Client: How does a small protein grip a surface where clusters of acidic side chains lie beside exposed strands and a few hydrophobic patches? My target is an HTH domain-containing protein from Arthrobacter, and I have a 65-residue minibinder.

Target sequence: MPPTEPLELRLSLRPLSEAQEDFLCDEWDAHISRHGKQTFAAVLLAGPALDSFFDLAKSLDGAGIEILSVVQDLVTASEIAERLEVSRQAVNNWCRGTRKAASDFPEPVVLAGAHLWDWGQVVQWARTHLVVNDAVQYPSPDEVAILNGHLASARQHAKGWLTAAVDPSMARKAM

Starting binder: MSRRERSLLDQIHRAARFLRFEFASERERSLWEQARRGELDPDDPEVQRFVRRHGRYIARLLRAR

Predicted complex (target, then binder):
């Protein structure tokens, strides 16, 4: 009965031709970006991460598009404050509480230079502590790791033989 | 520009006021800056292409947020 909220996956891709960019945008409503020589796509999918990913991966393989990895949406404390429409001081307080075990606000996942958080974990926490207007679903860190494991496995099997993108577990239905 | 594309253009103008996106090209970044000012020209073929490529993602994101 509740509407299916979209799941956002972020992908790192090999460089794309213009036709491949058009395919992603036309068939998957993708948002394509570049940083230096790296190409990224954000896609909003219906259904569970694993089933939706295999459908996506099969479609992209048919268009000659290679997925290098599934990537996390990493955010700074300032970006958290902006997206949740709270003060930076509120975010700082949440982070201090976690270090003292007074709060369950997520730990940062990157400590090099600036601290970075996984947006999916932050927004999941925020939905139980604040009024949040973001209904987009995000893969958990474990789901990202599983998806990347499937990509790595497929690359190794492709060296000697082709492993089908379809996995028996894909028979599980989304909602 | 079709009626649906005009609706997407309006949503792009709304989104540009408070959302950030990275884009694939300098031309797209320039168009986004025009969008921040509500200045995208619906008769410009480059704007029409921009709406076709990004409008559905942005519209879906706005509806979910």
């Amino acid at each position: 009965m509740p509407p299916t909220e979209p799941l956002e996956l972020r992908l790192s891709l090999r460089p794309l031709s213009e036709a491949q960019e058009d395919f992603l945008c036309d068939e998957w409503d993708a948002h394509i970006s570049r940083h230096g020589k790296q190409t990224f796509a954000a896609v909003l999918l219906a259904g569970p991460a694993l089933d939706s990913f295999f459908d996506l991966a099969k479609s992209l393989d048919g268009a000659g598009i290679e997925i290098l990895s599934v990537v996390q949406d990493l955010v700074t404390a300032s970006e958290i404050a902006e997206r949740l429409e709270v003060s930076r001081q509120a975010v700082n307080n949440w982070c201090r509480g976690t270090r003292k075990a007074a709060s369950d606000f997520p730990e940062p996942v990157v400590l090099a230079g600036a601290h970075l958080w996984d947006w999916g974990q932050v927004v999941q926490w925020a939905r139980t502590h604040l009024v949040v207007n973001d209904a987009v679903q995000y893969p958990s860190p474990d789901e990202v790791a599983i998806l990347n494991g499937h990509l790595a496995s497929a690359r190794q099997h492709a060296k000697g033989w082709l492993t089908a993108a379809v996995d028996p577990s894909m028979a599980r239905k989304a909602m | 520009m079709s009626r649906r594309e005009r609706s997407l253009l309006d949503q792009i103008h709304r989104a540009a006021r408070f959302l950030r996106f990275e884009f694939a090209s300098e031309r797209e970044r320039s168009l986004w800056e025009q969008a921040r000012r509500g200045e995208l020209d619906p008769d410009d073929p480059e704007v029409q292409r921009f709406v076709r490529r990004h409008g559905r993602y942005i519209a879906r994101l706005l509806r979910a947020r």

Consultant: It has to make up for the water it displaces from charged groups while fitting the nonpolar surface between them. This binder approaches with a loop and its third helix. All the structures and effects we discuss come from computation, not experiment.

Client: With the starting design as the reference, what does R53->I do? In helix 3, R53 forms salt bridges with target E21 and D22 and rests against C25.

Consultant: The mutant is predicted to bind far more weakly, with no reliable placement on the target. Isoleucine is short and uncharged, so it probably leaves both carboxylates without a partner.

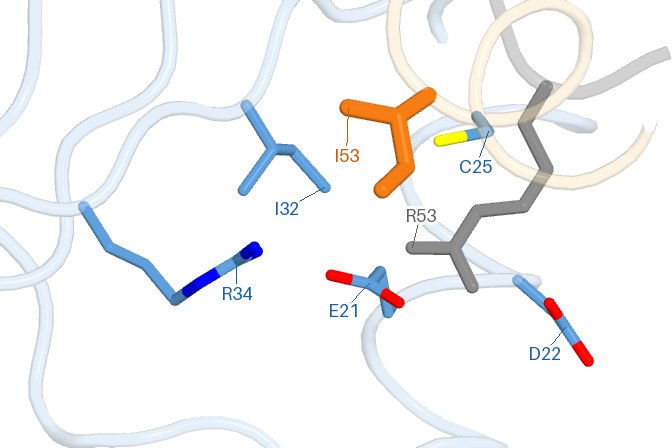
R53->I near target E21, D22 and C25, with the old side chain in gray, the new one in orange and target residues in blue. Throughout, dashed lines are the polar contacts of just the one model drawn; the discussion ignores those that don't recur across predictions.

Client: And R65->Y? This terminal arginine lies against target D134, pairs with its charge and hydrogen-bonds to Y138.

Consultant: Predicted binding is much weaker, and the binder's position becomes uncertain. The lost salt bridge may contribute, but there are no dependable contacts to show why.

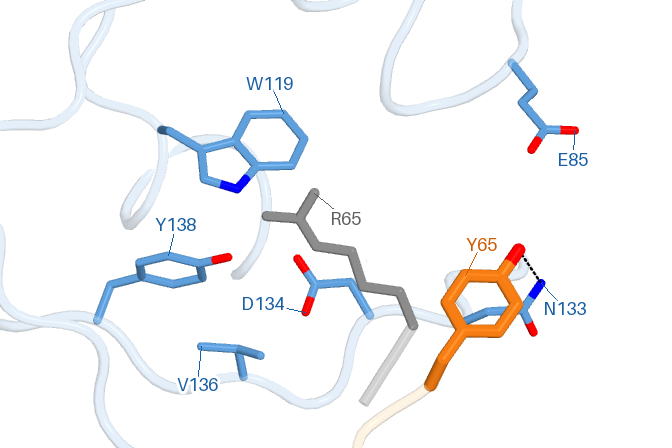
R65->Y near target D134, V136 and Y138.

Client: What about A64->L? At the end of helix 3, A64 touches target P6 and makes a backbone hydrogen bond with A135.

Consultant: This mutant is predicted to bind more tightly and becomes the reference. Leucine keeps both interactions and also reaches target V136, probably filling nonpolar space that alanine leaves open. The gain comes even though binder R60 loses its salt bridge to target D29.

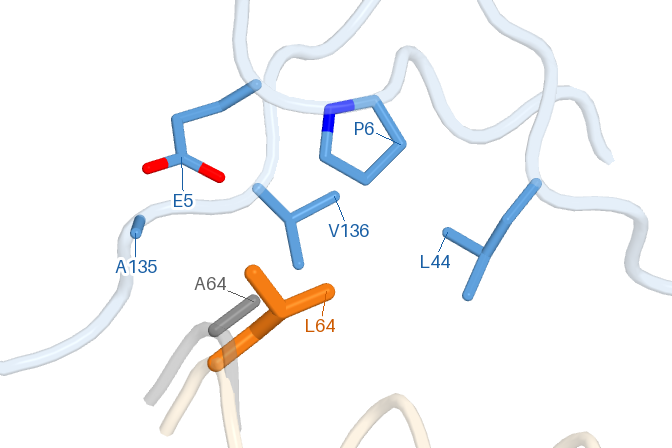
A64->L beside target P6, A135 and V136.

Client: In the loop, F23 sits against target H31, and its backbone bonds to that of R34. How does F23->Q fare?

Consultant: It is expected to bind far more weakly, and no convincing pose emerges. Glutamine has the same backbone groups, so I suspect the ring's packing helps hold the loop against the target strand.

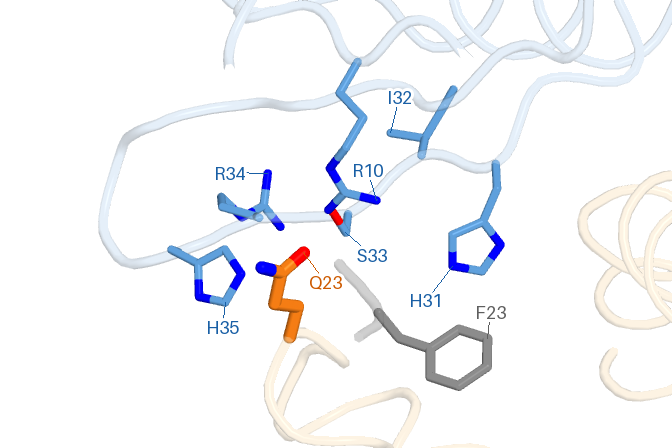
F23->Q laid onto the earlier design's pose, near target H31, S33 and R34.

Client: Suppose R65->N replaces the arginine that meets target D134 and Y138.

Consultant: Again the prediction is much weaker binding, without a trustworthy arrangement. A small amide serves no better than a large phenol, though that does not prove that only arginine suits the position.

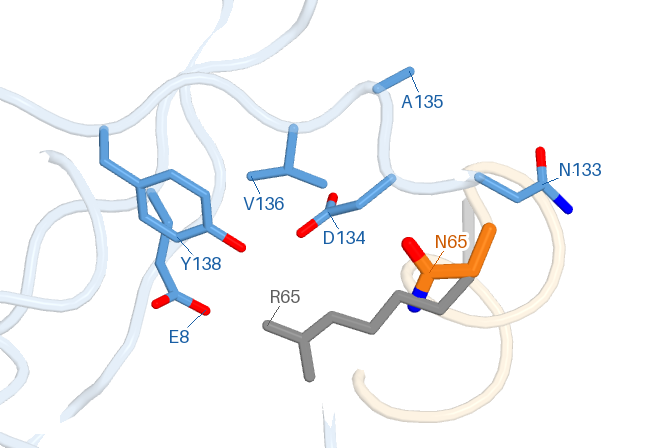
R65->N near target N133, D134 and Y138.

Client: How about R56->F + Y57->F? R56 pairs with target D26 and D29, lies against D29 and hydrogen-bonds to the C25 backbone. Y57 hydrogen-bonds to target E8 and covers H31, A42 and L44.

Consultant: The pair is predicted to bind far more weakly, and its pose is unresolved. One substitution removes a charge and the other a hydroxyl. Either could matter, and this mutant cannot separate them.

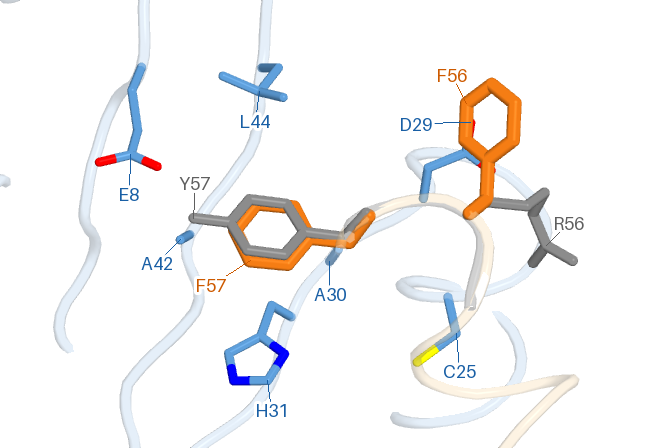
R56->F + Y57->F laid onto the earlier design's pose, near target E8, D29, H31 and L44.

Client: Then take R56->W alone, at the position facing target C25, D26 and D29.

Consultant: Modelled binding is far weaker, with no credible docking. Tryptophan can donate a hydrogen bond, but it is neutral and bulky, presumably a poor replacement for a flexible cation between two aspartates.

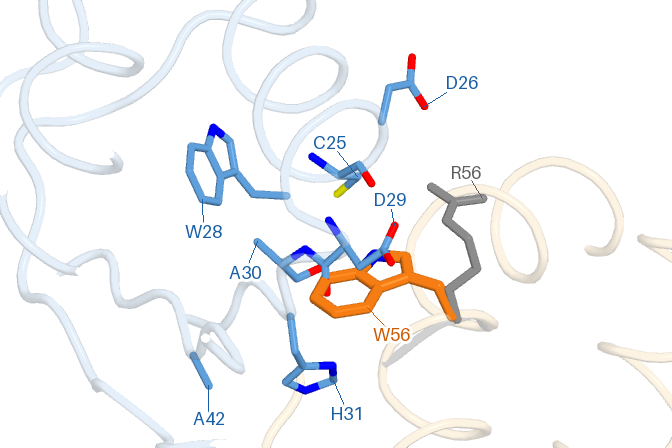
R56->W laid onto the earlier design's pose, near target C25, D26 and D29.

Client: And Y57->R, in place of the tyrosine that bonds to target E8 and covers H31, A42 and L44?

Consultant: It is predicted to bind much more weakly and finds no reliable pose. Arginine could in principle pair with E8, but the neighboring surface probably needs a broad ring. Positive charge does not suit every part of an acidic target.

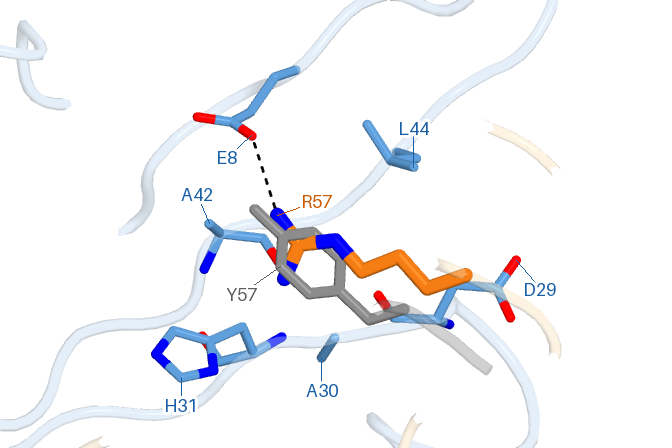
Y57->R among target E8, H31, A42 and L44.

Client: What happens with A24->D + L61->V? A24 touches target S33 and R34 and hydrogen-bonds to R34 through its backbone, while L61 leans on target L44.

Consultant: They are predicted to bind far more weakly. The aspartate does make a salt bridge and a hydrogen bond with R34, and binder R60 regains its bridge to target D29. However, the shorter valine only grazes L44, and binder F21 leaves target H31. Lost packing may outweigh the new charge pairs, though neither substitution can be blamed individually.

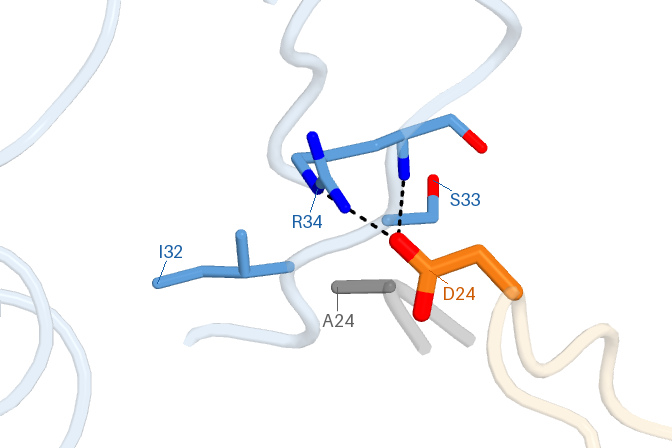
A24->D beside target I32, S33 and R34.

Client: What of H54->F + R65->H? H54 hydrogen-bonds to target H31, and R65 engages D134 and Y138.

Consultant: This mutant is predicted to bind more tightly, so it becomes the reference, with L64 retained. F54 packs against H31 in place of the hydrogen bond, and H65 rests on target N133 and D134. Binder R60 now touches and pairs with target D29, while L64 also meets A135.

Improved packing is a plausible reason, but the credit belongs to the pair. The salt bridge at position 65 is evidently dispensable here, so its loss is an incomplete explanation for the tyrosine and asparagine results.

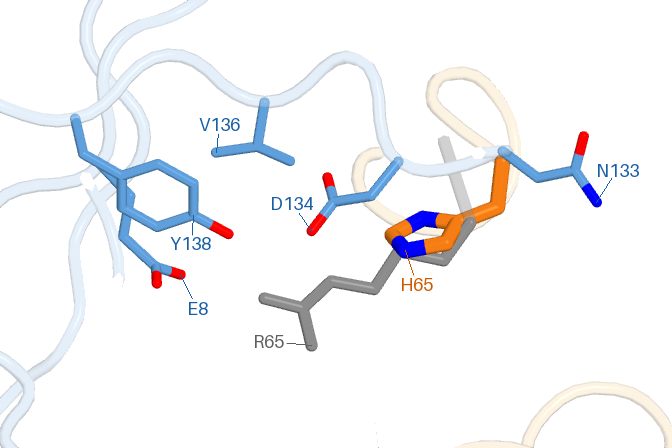
R65->H near target N133, D134 and Y138.

Client: Consider R53->T + F54->H. R53 bridges target E21 and D22 and touches C25, and F54 lies against H31.

Consultant: The computed binding is much weaker. H54 both touches and hydrogen-bonds to H31, but T53 makes only a backbone bond with target I32. Contacts shift elsewhere too: binder R49 picks up target E21, while R20 loses its bridge to E82 and F23 its backbone bond to R34. Losing R53 is the likely cause, given the isoleucine result, but the histidine may contribute.

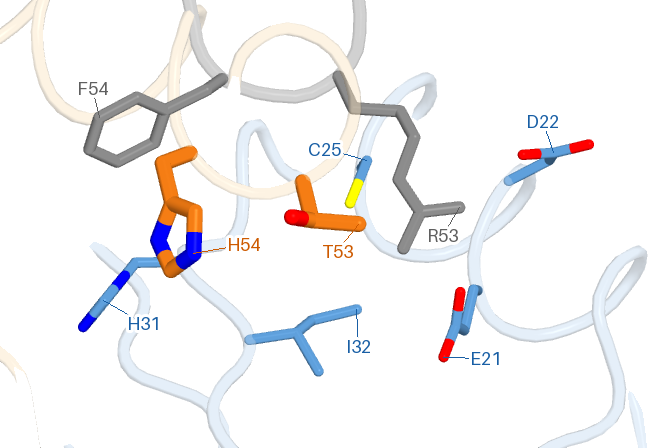
R53->T + F54->H near target E21, D22, H31 and I32.

Client: What does Y57->L do to the tyrosine's hold on target E8, H31, A42 and L44?

Consultant: The mutant is expected to bind far more weakly, with no dependable placement. Leucine is hydrophobic but has neither a flat ring nor a hydroxyl. Together with the arginine result, this suggests that tyrosine's combination of shape and polarity matters.

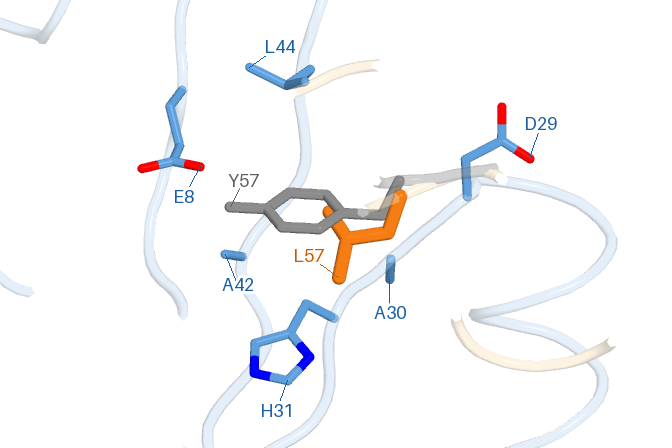
Y57->L laid onto the earlier design's pose, near target E8, H31, A42 and L44.

Client: And R20->E + F54->L? The loop's R20 touches and pairs with target E82, while F54 contacts H31.

Consultant: Far weaker binding is predicted. L54 still meets H31, and binder R49 gains a bridge to target D22, but E20 puts a negative charge close to E82. Repulsion is a reasonable explanation, although losing the ring at 54 could also cost something.

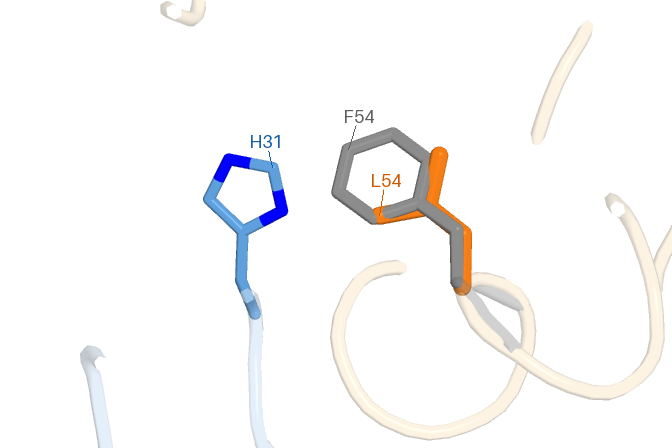
F54->L beside target H31.

Client: How does R56->L compare, replacing the arginine that engages target D26, D29 and the C25 backbone?

Consultant: It is predicted to bind much more weakly. Leucine still lies against D29, and binder Y57 adds contact with target A30, but both salt bridges and the hydrogen bond disappear. As with tryptophan, a hydrophobic side chain seems unable to replace those polar interactions.

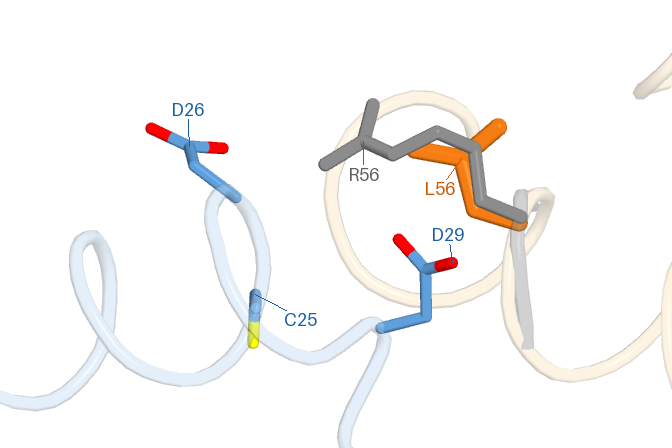
R56->L near target C25, D26 and D29.

Client: What about A24->M + L64->N? In the reference, A24 touches target I32 and S33 and bonds to R34. L64 covers target P6, A135 and V136, with a backbone bond to A135.

Consultant: Binding is predicted to be far weaker. Methionine spreads across target E21, I32, S33, R34 and T39, yet neighboring binder F23 loses its backbone bond to R34. N64 keeps P6 and the backbone bond but no longer packs against A135 or V136. A disturbed loop, a less covered hydrophobic patch or both could be responsible.

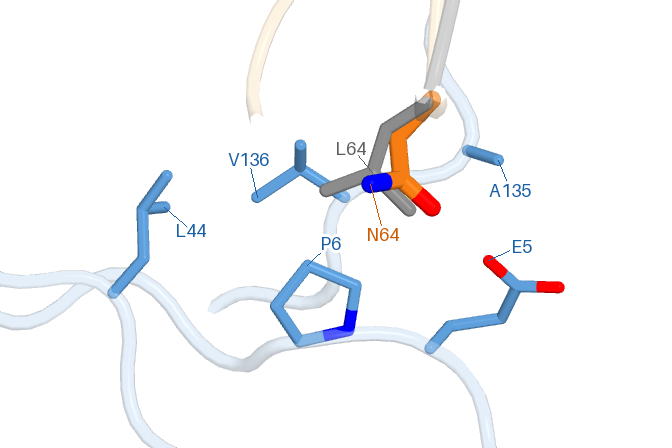
L64->N near target P6, A135 and V136.

Client: And R20->E + F23->I? R20 pairs with target E82, and F23 rests on H31 while bonding to the R34 backbone.

Consultant: This mutant is expected to bind much more weakly, and its pose is uncertain. It combines possible repulsion from E82 with removal of the ring at 23. Both concerns fit earlier mutants, but their shares are unknown.

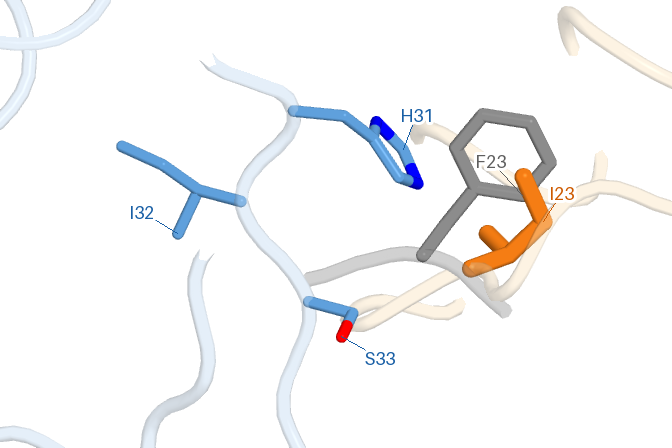
F23->I laid onto the earlier design's pose, near target H31, I32 and S33.

Client: Which design comes out best overall?

Consultant: The one carrying H54->F + A64->L + R65->H. It is predicted to bind more tightly than the starting design, with a confidently modelled interface.

Final binder: MSRRERSLLDQIHRAARFLRFEFASERERSLWEQARRGELDPDDPEVQRFVRRFGRYIARLLRLH

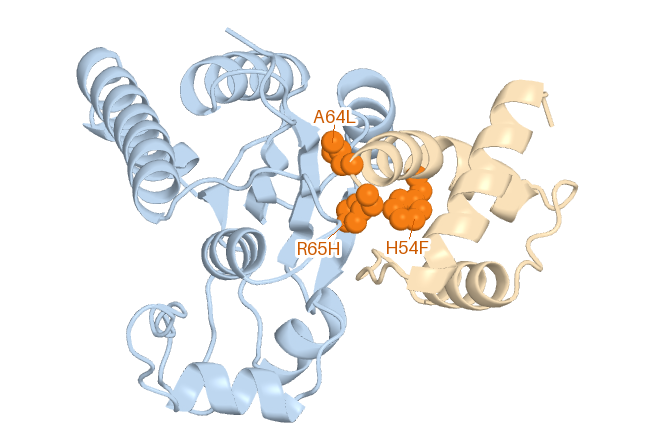
The whole final complex, with the target in pale blue, the binder in pale orange and side chains that differ from the start as orange spheres.

Client: So what does this target want from a binder?

Consultant: The predictions favor arginines along helix 3, facing the target's acids. The evidence is clearest for R53 at E21 and D22, and for R56 at D26 and D29. Binder R49, R60 and the loop's R20 also pair with target E18, D29 and E82, respectively, though none is tested alone.

Around target H31, they favor aromatic rings: F23 in a loop that keeps its backbone bonds to the target strand, and Y57 with its hydroxyl at E8. Position 64 prefers leucine to alanine against target P6 and V136, while F54 and H65 are supported only together.

They argue against neutral replacements at 53 and 56, removing the rings at 23 and 57, and tyrosine or asparagine at 65. With less certainty, they also disfavor an acid facing E82, a larger residue at 24, a shorter one at 61 and a polar one at 64.